A helical surface made largely of leucine, valine, alanine and glycine offers a binder few polar groups to pair with and little to hook around. That was the problem at this site on the DUF4258 domain-containing protein from Fusobacterium: a shallow, mostly nonpolar patch, bordered by arginines, a short piece of strand and a loop. The binder was a nanobody (VHH) of 113 residues. All structures and binding effects described here came from prediction, and none was measured in a laboratory.

Target sequence: MANIFTTRRIREELDLRNLACVVGTILRNENKEDIDDLQIFNLQETTMINKQEVPERIEQIPLGYKNNQKCSVWAVKSIDPTYGEVWTIMYPSEY

Starting nanobody: EVQLVESGGGVVQPGGSLRLSCVASRIDVSLSLMAWYRQTPGNQRDWLATIVLGGITFYADSVKGRFTVSRDNAKNTVYLQMNSLRPEDTALYYCRDVLGDYWGQGTLVTVSS

Predicted structure:
């Protein structure tokens, strides 16, 4: 079971409903095969697009609300010496 | 201190149904990312279902179509409706506030074959 971290900017700036959808998708994806260490989330008005490059996959996920914060958010998997597998949620500019 | 209290576990025959409850205090479940997990002896906790702030739900493939997560904001309670139960669903079931990383004590579900 991987731990979920966020950058300071994500904690301070990202709408909590958007963050919840990103985290919910990461948790669901943990049970799937061939999950890339980089997960890309494009948050649109009524949908979130989750995609990865290797192997190439794309999925549209309805948000269930009207989002006023269109943006791109990344989740990057890494191994932390203390916490083991970690997904860190960040803006692309923070990569 | 945040407290999560699960209830509704018990013994049920295969094919039966149970509804688990998770009553939260000192957090608002409508503003939280709430999830259900289960654990069998000697294994890690397995994620089952999540309900997010907008009411959208996510399910593990192993329970999709059989389990339904929901919440009642007036009661500050999250539910897991479990239908078509199988012996392999026997486990200790936990609710979790994912972002706060708080866990309940768990409620035991036994599905006797």
């Amino acid at each position: 079971m991987a731990n979920i971290f966020t950058t300071r900017r994500i904690r301070e700036e990202l709408d909590l409903r958007n963050l919840a959808c990103v985290v919910g998708t990461i948790l669901r994806n943990e049970n799937k095969e061939d999950i890339d260490d980089l997960q890309i989330f494009n948050l649109q008005e009524t949908t979130m697009i989750n995609k990865q490059e290797v192997p190439e996959r794309i999925e549209q996920i309805p948000l269930g609300y009207k989002n006023n914060q269109k943006c791109s958010v990344w989740a990057v998997k890494s191994i932390d010496p203390t916490y083991g597998e970690v997904w860190t949620i960040m803006y692309p500019s923070e990569y | 201190e945040v407290q999560l209290v699960e209830s509704g576990g018990g013994v049920v025959q295969p094919g039966g149904s149970l509804r688990l409850s998770c009553v939260a205090s000192r957090i608002d479940v409508s503003l939280s990312l709430m999830a259900w997990y289960r654990q069998t002896p000697g294994n890690q906790r397995d994620w089952l279902a999540t309900i997010v702030l907008g009411g959208i739900t996510f399910y593990a493939d192993s329970v999709k179509g059989r389990f339904t997560v929901s919440r009642d904001n007036a009661k500050n309670t999250v539910y897991l409706q479990m239908n078509s139960l199988r012996p392999e669903d026997t486990a200790l079931y936990y609710c979790r506030d994912v972002l706060g990383d708080y866990w309940g004590q768990g409620t035991l579900v036994t599905v006797s074959s």

Numbering runs sequentially along each chain and follows no antibody scheme. In the starting model, the nanobody's Leu33 in CDR1 and Val52, Leu53 and Phe58 in CDR2 lay along the target's helical stretch from Leu16 to Arg28. Its Ile56 reached target Leu63, its Trp47 and Val98 met target Leu27, and several framework residues gathered around target Met1. Each candidate was built on the best design up to that point, called the parent, and compared with it.

Variant L33V/L99F, evaluated against the target, gave a predicted gain in affinity. In CDR1, Leu33 had covered target Ala20 and Val23, and the shorter valine kept only Ala20. In CDR3, Leu99 had just grazed target Leu19 and Val23, whereas phenylalanine settled against Leu19 and Ala20. A broad ring plausibly covered this nonpolar surface better, although the candidate could not separate the effects of its mutations. Both were carried forward.

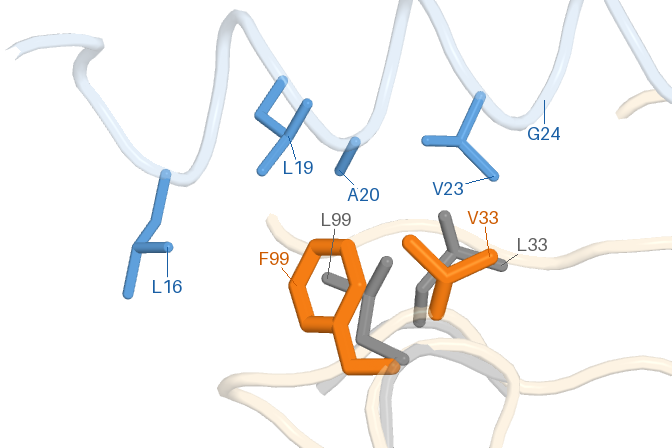
L33V/L99F beside target Leu16, Leu19, Ala20, Val23 and Gly24, with old side chains in gray, new ones in orange and target residues in blue. Here and below, any dashes link polar atoms that lie close in one sampled model; the text goes by what most predictions agree on, which may be fewer bonds.

After L53I, the predicted affinity was higher. This CDR2 position lay against target Leu16, Arg17 and Ala20 both before and after, so the contacts alone did not explain the gain. Isoleucine branches closer to the backbone than leucine, which may have given a closer fit with the same amount of hydrocarbon. This candidate became the parent.

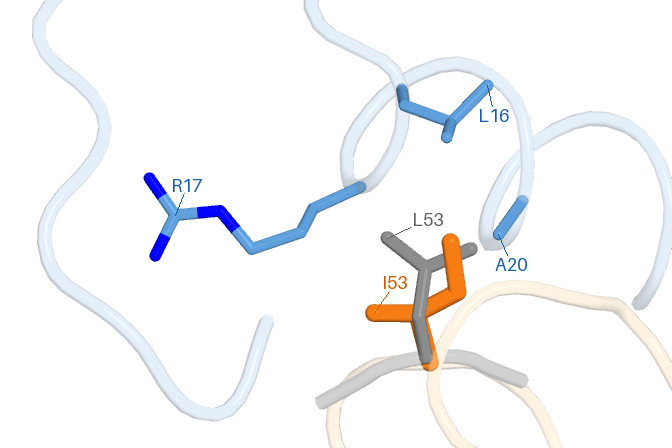
L53I with target Leu16, Arg17 and Ala20.

In the modelling, L31I/F58W appeared to compromise binding severely. Leu31 in CDR1 had only brushed target Leu16, and isoleucine made no consistent contact. Phe58 had spanned target Gly24, Thr25, Arg28 and Ile61, while tryptophan kept Gly24 and Ile61, reached Cys21 and gave up the others. The nanobody's Ile53 and Phe99 also lost target Ala20. The larger ring may have displaced the binder, but either mutation could have contributed, and neither was kept.

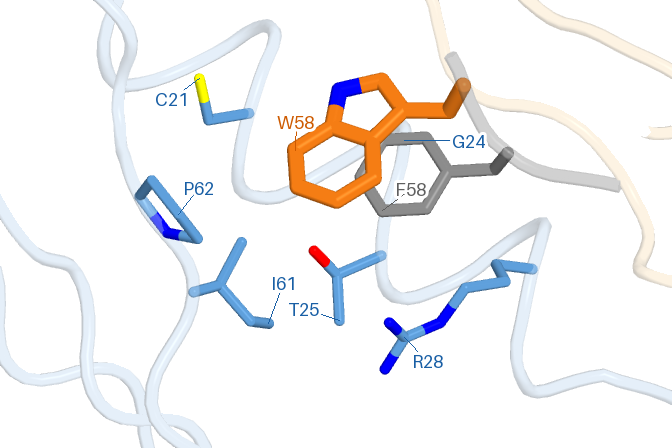
F58W with target Cys21, Gly24, Thr25, Arg28, Ile61 and Pro62.

F99L appeared strongly detrimental to predicted binding. In the parent, Phe99 reached target Leu16, Leu19 and Ala20, but leucine held only Leu19, and the nanobody's Phe58 slipped off target Thr25. This reversal isolated position 99 and supported the idea that the ring had contributed to the earlier gain. Leucine was suitably nonpolar but apparently covered too little of the helix, so Phe99 stayed.

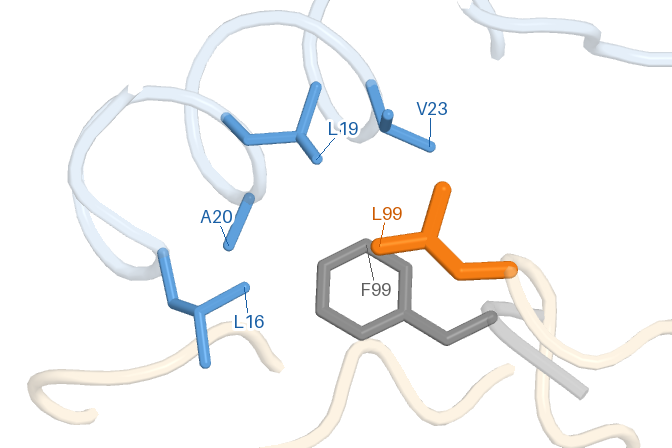
F99L with target Leu16, Leu19, Ala20 and Val23.

Predicted binding with T50E worsened sharply. Thr50 in CDR2 had sat just within reach of target Gly24 and Leu27, and with glutamate there the complex could not be modelled reliably. A likely reason was that a longer, charged side chain would have to shed water against a glycine and a leucine, neither of which could balance its charge. Threonine was retained.

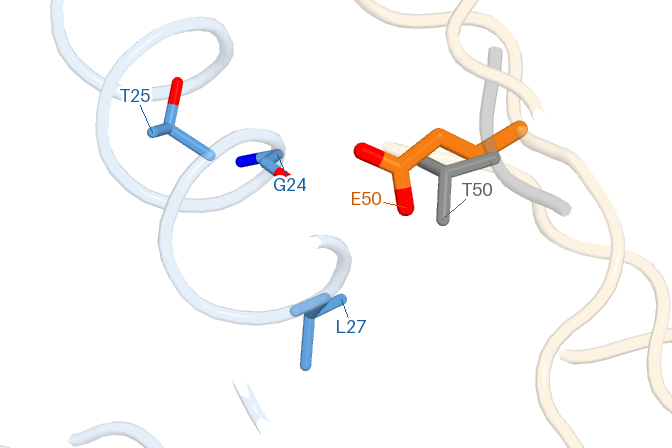
T50E with target Gly24, Thr25 and Leu27.

Variant Y59M showed a loss in computed affinity. Tyr59 in CDR2 had made only glancing contact with target Arg28, and methionine had no lasting contact with the target. So small a change at the interface hardly explained the result, though the tyrosine may also have supported the neighboring part of CDR2. The parent was unchanged.

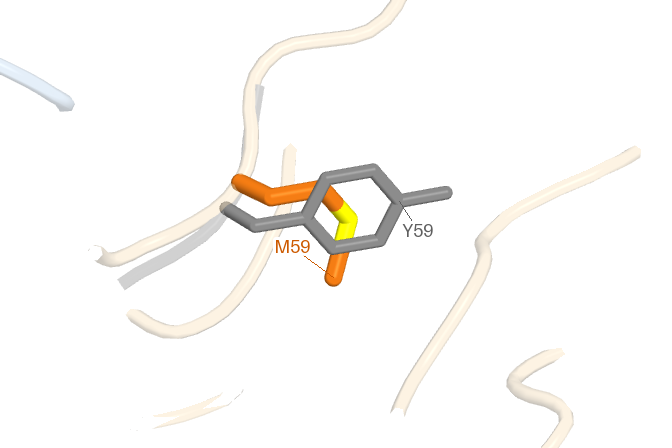
Y59M, with no target residue close enough to be drawn.

After T50A/F58W, the expected affinity was much lower. Alanine at 50 kept a faint contact with target Leu27 but no longer reached Gly24. Tryptophan at 58 lay on target Gly24 and Arg28, without the Thr25 and Ile61 contacts of phenylalanine. The nanobody's Val33 and Phe99 picked up target Val23, which evidently did not compensate. Both candidates containing Trp58 had fared badly, which cast suspicion on it, but it was never tested alone. The pair was dropped.

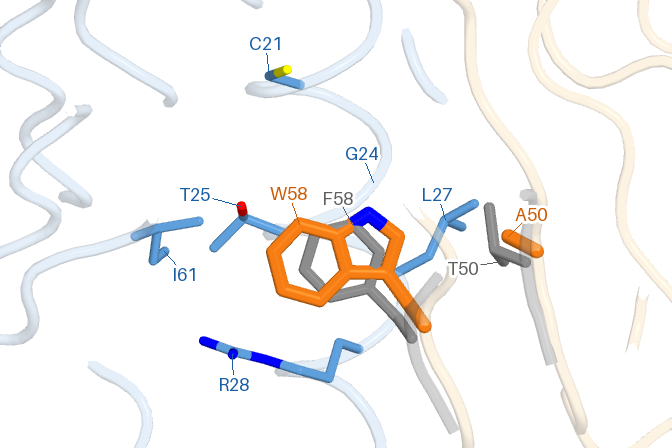
T50A/F58W with target Cys21, Gly24, Thr25, Leu27, Arg28 and Ile61.

According to the prediction, V33L/I53S weakened binding greatly. In the parent, Val33 rested on target Ala20 and Ile53 on Leu16, Arg17 and Ala20. The candidate had no dependable bound arrangement from which to read new contacts. Leu33 had been compatible with a complex in the starting design, so losing the hydrocarbon at 53 was a plausible cause, though an unproven one. Neither mutation was adopted.

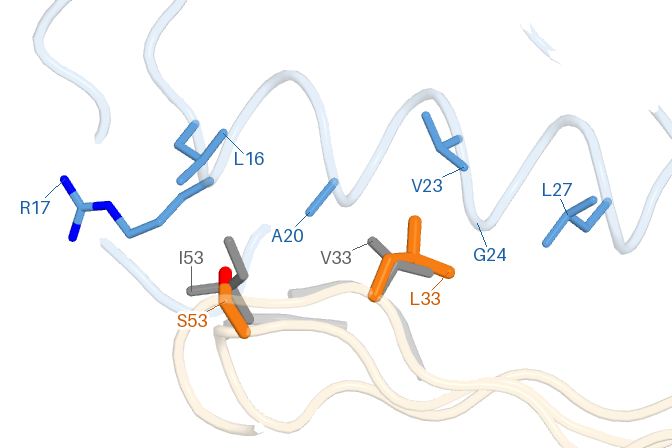
V33L/I53S laid onto the parent's pose, with target Leu16, Arg17, Ala20, Val23, Gly24 and Leu27.

I53S/F99Y appeared highly detrimental to modelled binding. Serine at 53 only skimmed target Leu16, Arg17 and Ala20, which isoleucine had covered. Tyrosine at 99 sat loosely near target Leu19, Ala20 and Val23 and no longer reached Leu16. The nanobody's Arg45 gained target Met1, while its Phe58 lost Thr25. Each mutation brought a hydroxyl to a largely nonpolar patch, and their shares of the loss could not be separated. The parent stood.

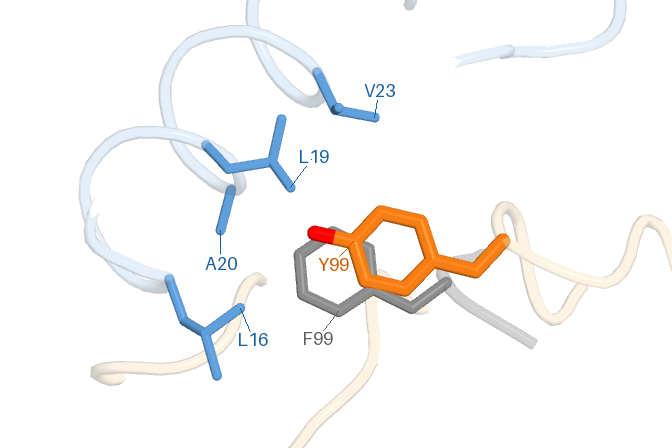
F99Y with target Leu16, Leu19, Ala20 and Val23.

Predicted binding with G54S improved greatly. Gly54 in CDR2 had made no persistent contact, but serine formed a hydrogen bond to the backbone of target Leu63 and lay against Tyr65. The nanobody's Val33 and Phe99 also gained target Val23. Here a small polar side chain had a partner in the target's loop, and anchoring CDR2 there may have seated the binder better on the helix. Replacing glycine could also have reduced the flexibility of CDR2. This candidate became the parent.

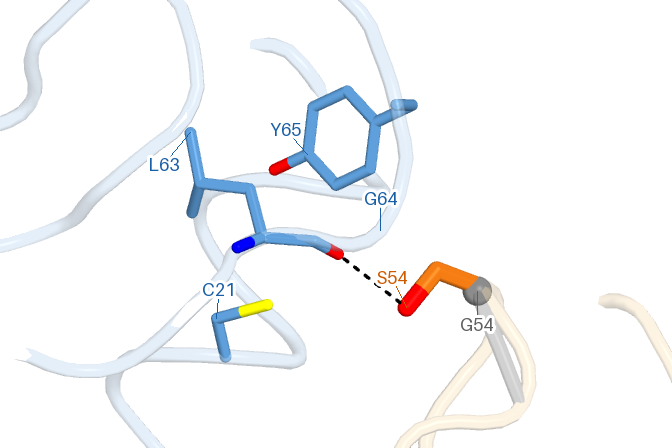
G54S with target Cys21, Leu63, Gly64 and Tyr65.

Variant V33T/F58Y gave a large loss in predicted affinity. Val33 had been in contact with target Ala20 and Val23, and Phe58 with Gly24, Thr25, Arg28 and Ile61. With both changed, no trustworthy model of the complex emerged. The mutations roughly preserved shape while adding hydroxyls, so the cost of burying polar groups was a reasonable explanation, though it could not be assigned to either position. Both were discarded.

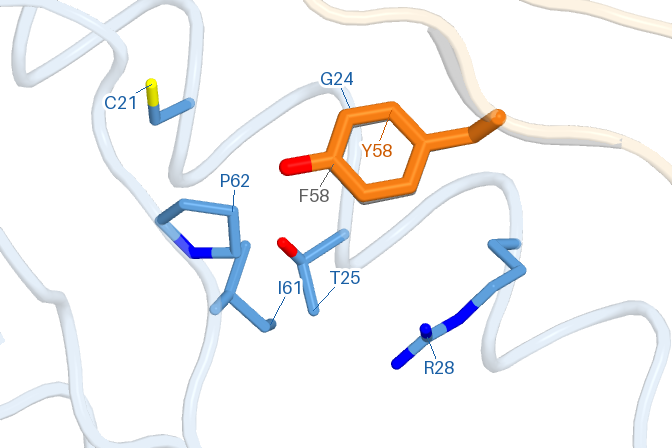
F58Y laid onto the parent's pose, with target Cys21, Gly24, Thr25, Arg28, Ile61 and Pro62.

After F99Y alone, the computed affinity was much lower. Phenylalanine had fitted closely against target Leu16, Leu19, Ala20 and Val23. Tyrosine faced the same residues but met them only lightly, and the nanobody's Phe58 lost target Thr25. The added hydroxyl, with no partner among these side chains, probably kept the ring from seating. Together with F99L, this suggested that the position needed both breadth and a wholly nonpolar side chain. Phe99 remained.

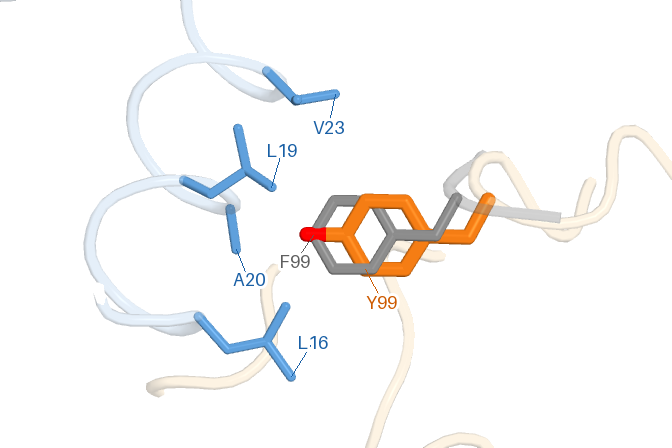
F99Y with target Leu16, Leu19, Ala20 and Val23.

In the modelling, V52L appeared to be roughly neutral for binding. Leucine at this CDR2 position kept valine's contact with target Ala20 and extended to Cys21, while the nanobody's Phe58 lost target Thr25. There seemed to be room for a slightly larger aliphatic residue but no net benefit from it, and the parent kept Val52.

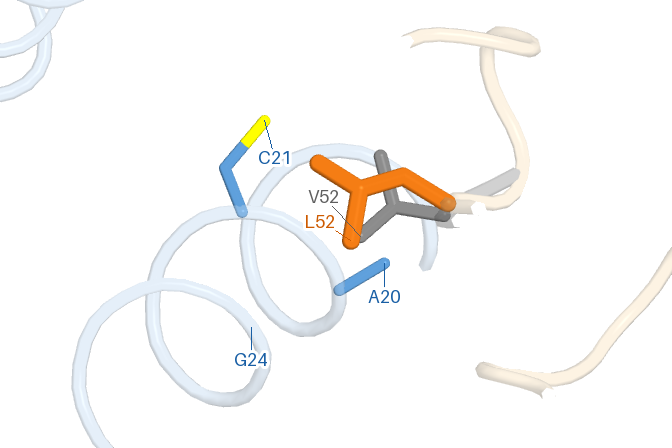
V52L with target Ala20, Cys21 and Gly24.

F58K appeared very harmful to predicted binding. Phe58 had lain across target Gly24 and Thr25 and out to Arg28 and Ile61, and with lysine the binder could not be placed with any certainty. A glycine in a helix leaves a flat opening that suits an aromatic face. Lysine would fill it poorly and bring a positive charge near target Arg28, and either effect could account for the loss. The mutation was rejected.

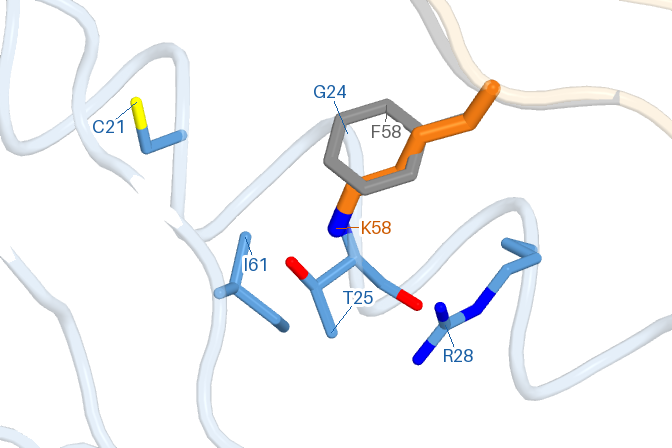
F58K laid onto the parent's pose, with target Cys21, Gly24, Thr25, Arg28 and Ile61.

Modelled binding with I53Y worsened considerably. Tyrosine kept isoleucine's contacts with target Leu16, Arg17 and Ala20 and added hydrogen bonds to the backbone of Leu16 and Arg17. In the framework, Gln44 and Trp47 gained hydrogen bonds to target Met1 and Asn31, respectively. However, the nanobody's Ser54 lost its bond to target Leu63, its Val33 lost Val23, and its Phe99 lost Ala20. The bulky ring apparently shifted the binder, and the new bonds did not repay what was disturbed. Ile53 was kept.

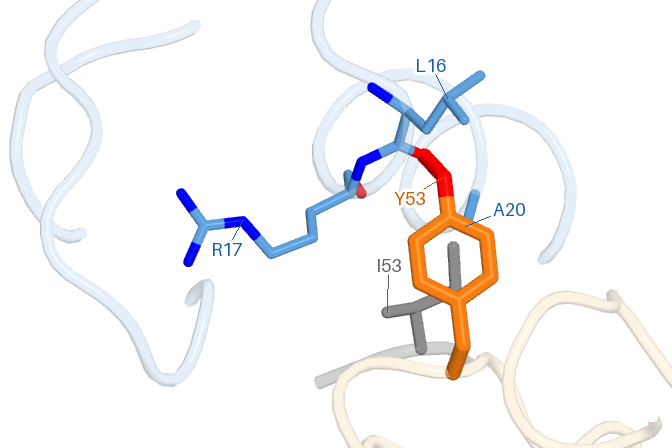
I53Y with target Leu16, Arg17 and Ala20.

Variant I53G/Y59Q showed a steep loss in expected affinity. Glycine at 53 gave up target Leu16 and Arg17 and only grazed Ala20. Glutamine at 59 brushed target Arg28 much as tyrosine had, and the nanobody's Phe58 lost Thr25. Removing the side chain at 53 was the more visible change, but replacing Tyr59 had been unfavorable before, so both may have mattered. Neither was carried forward.

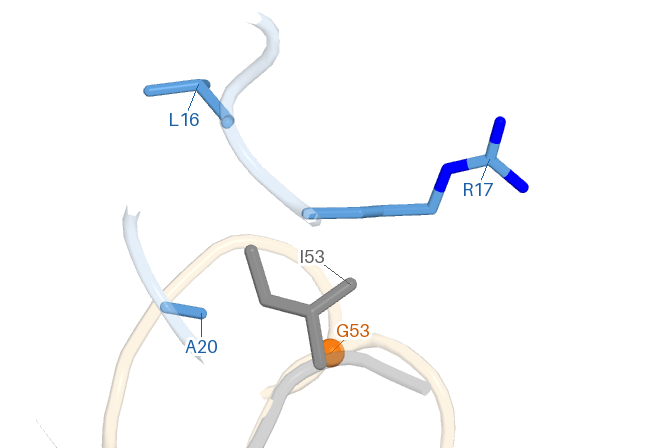
I53G with target Leu16, Arg17 and Ala20.

After D101N, the predicted affinity was about the same. Asp101 in CDR3 had been marginally in contact with target Asn3, and asparagine made no regular contact. Neither that contact nor the negative charge seemed to matter much at this edge of the interface. The parent stayed as it was.

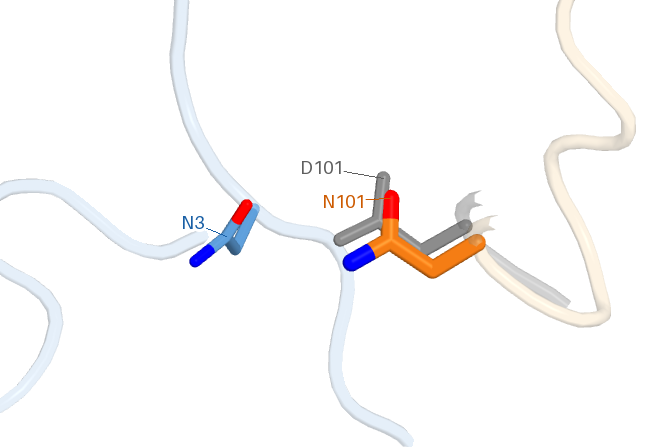
D101N with target Asn3.

By the prediction, L31I/I53L appeared to compromise binding. Isoleucine at 31 skimmed target Leu16 as leucine had, and leucine at 53 still met Leu16, Arg17 and Ala20. The visible change lay elsewhere, as the nanobody's Val33 and Phe99 both lost target Val23. The result agreed with the earlier preference for isoleucine at 53, although a contribution from L31I could not be excluded. The pair was not kept.

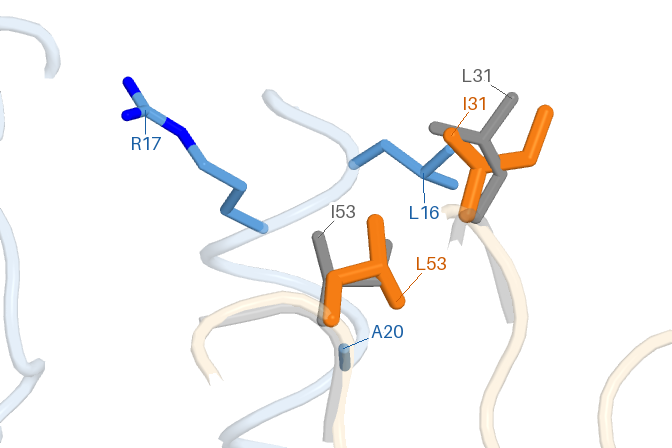
L31I/I53L with target Leu16, Arg17 and Ala20.

I56T appeared largely inconsequential for predicted binding. Ile56 in CDR2 had rested on target Gly64, whereas threonine lightly met Pro62 and Leu63. The position was probably exposed enough to accept a hydroxyl. The nanobody's Phe58 again lost target Thr25, a change seen in neutral and unfavorable candidates alike and therefore a poor guide to the outcome. The parent retained Ile56.

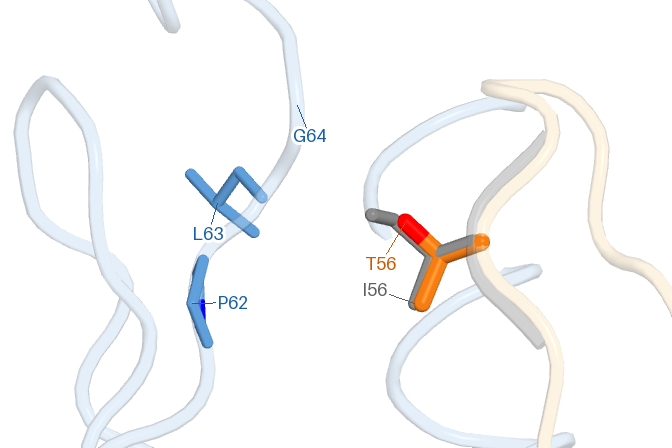
I56T with target Pro62, Leu63 and Gly64.

The best design overall was the G54S candidate, which carried L33V/L53I/G54S/L99F relative to the start. It was predicted to bind far better than the starting nanobody, and its interface was modelled with confidence.

Final nanobody: EVQLVESGGGVVQPGGSLRLSCVASRIDVSLSVMAWYRQTPGNQRDWLATIVISGITFYADSVKGRFTVSRDNAKNTVYLQMNSLRPEDTALYYCRDVFGDYWGQGTLVTVSS

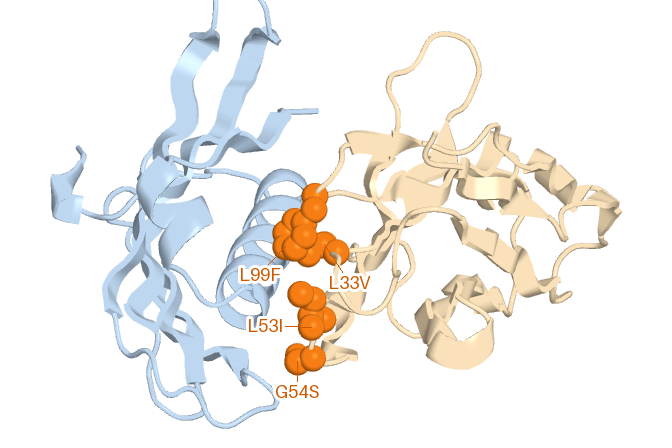
The whole final complex, with the target in pale blue, the nanobody in pale orange and the side chains that differ from the start as orange spheres.

Taken together, the predictions favored closely fitted nonpolar side chains along the target's helix, with a small polar anchor at the adjoining loop. On the binder, that meant phenylalanine at 99 over target Leu16, Leu19, Ala20 and Val23, isoleucine at 53 against Leu16, Arg17 and Ala20, and phenylalanine at 58 across Gly24, Thr25, Arg28 and Ile61. Serine at 54 supplied the anchor by bonding to the backbone of target Leu63. Val33 covered target Ala20 and Val23, though its own contribution was never isolated. The binder's Trp47 and Val98 at target Leu27, and its Tyr37 and Trp103 at Met1, completed the interface but were not varied. Binder positions 52, 56 and 101 each tolerated the one substitution tried.

The predictions disfavored charge at binder positions 50 and 58, leucine or tyrosine at 99, a bulky ring at 53 and methionine in place of Tyr59. Serine or glycine at 53, threonine at 33, and tryptophan or tyrosine at 58 also looked risky, but were seen only alongside other mutations. A new hydrogen bond came with a predicted gain when the fit on the helix was preserved, and with a loss when that fit was disturbed.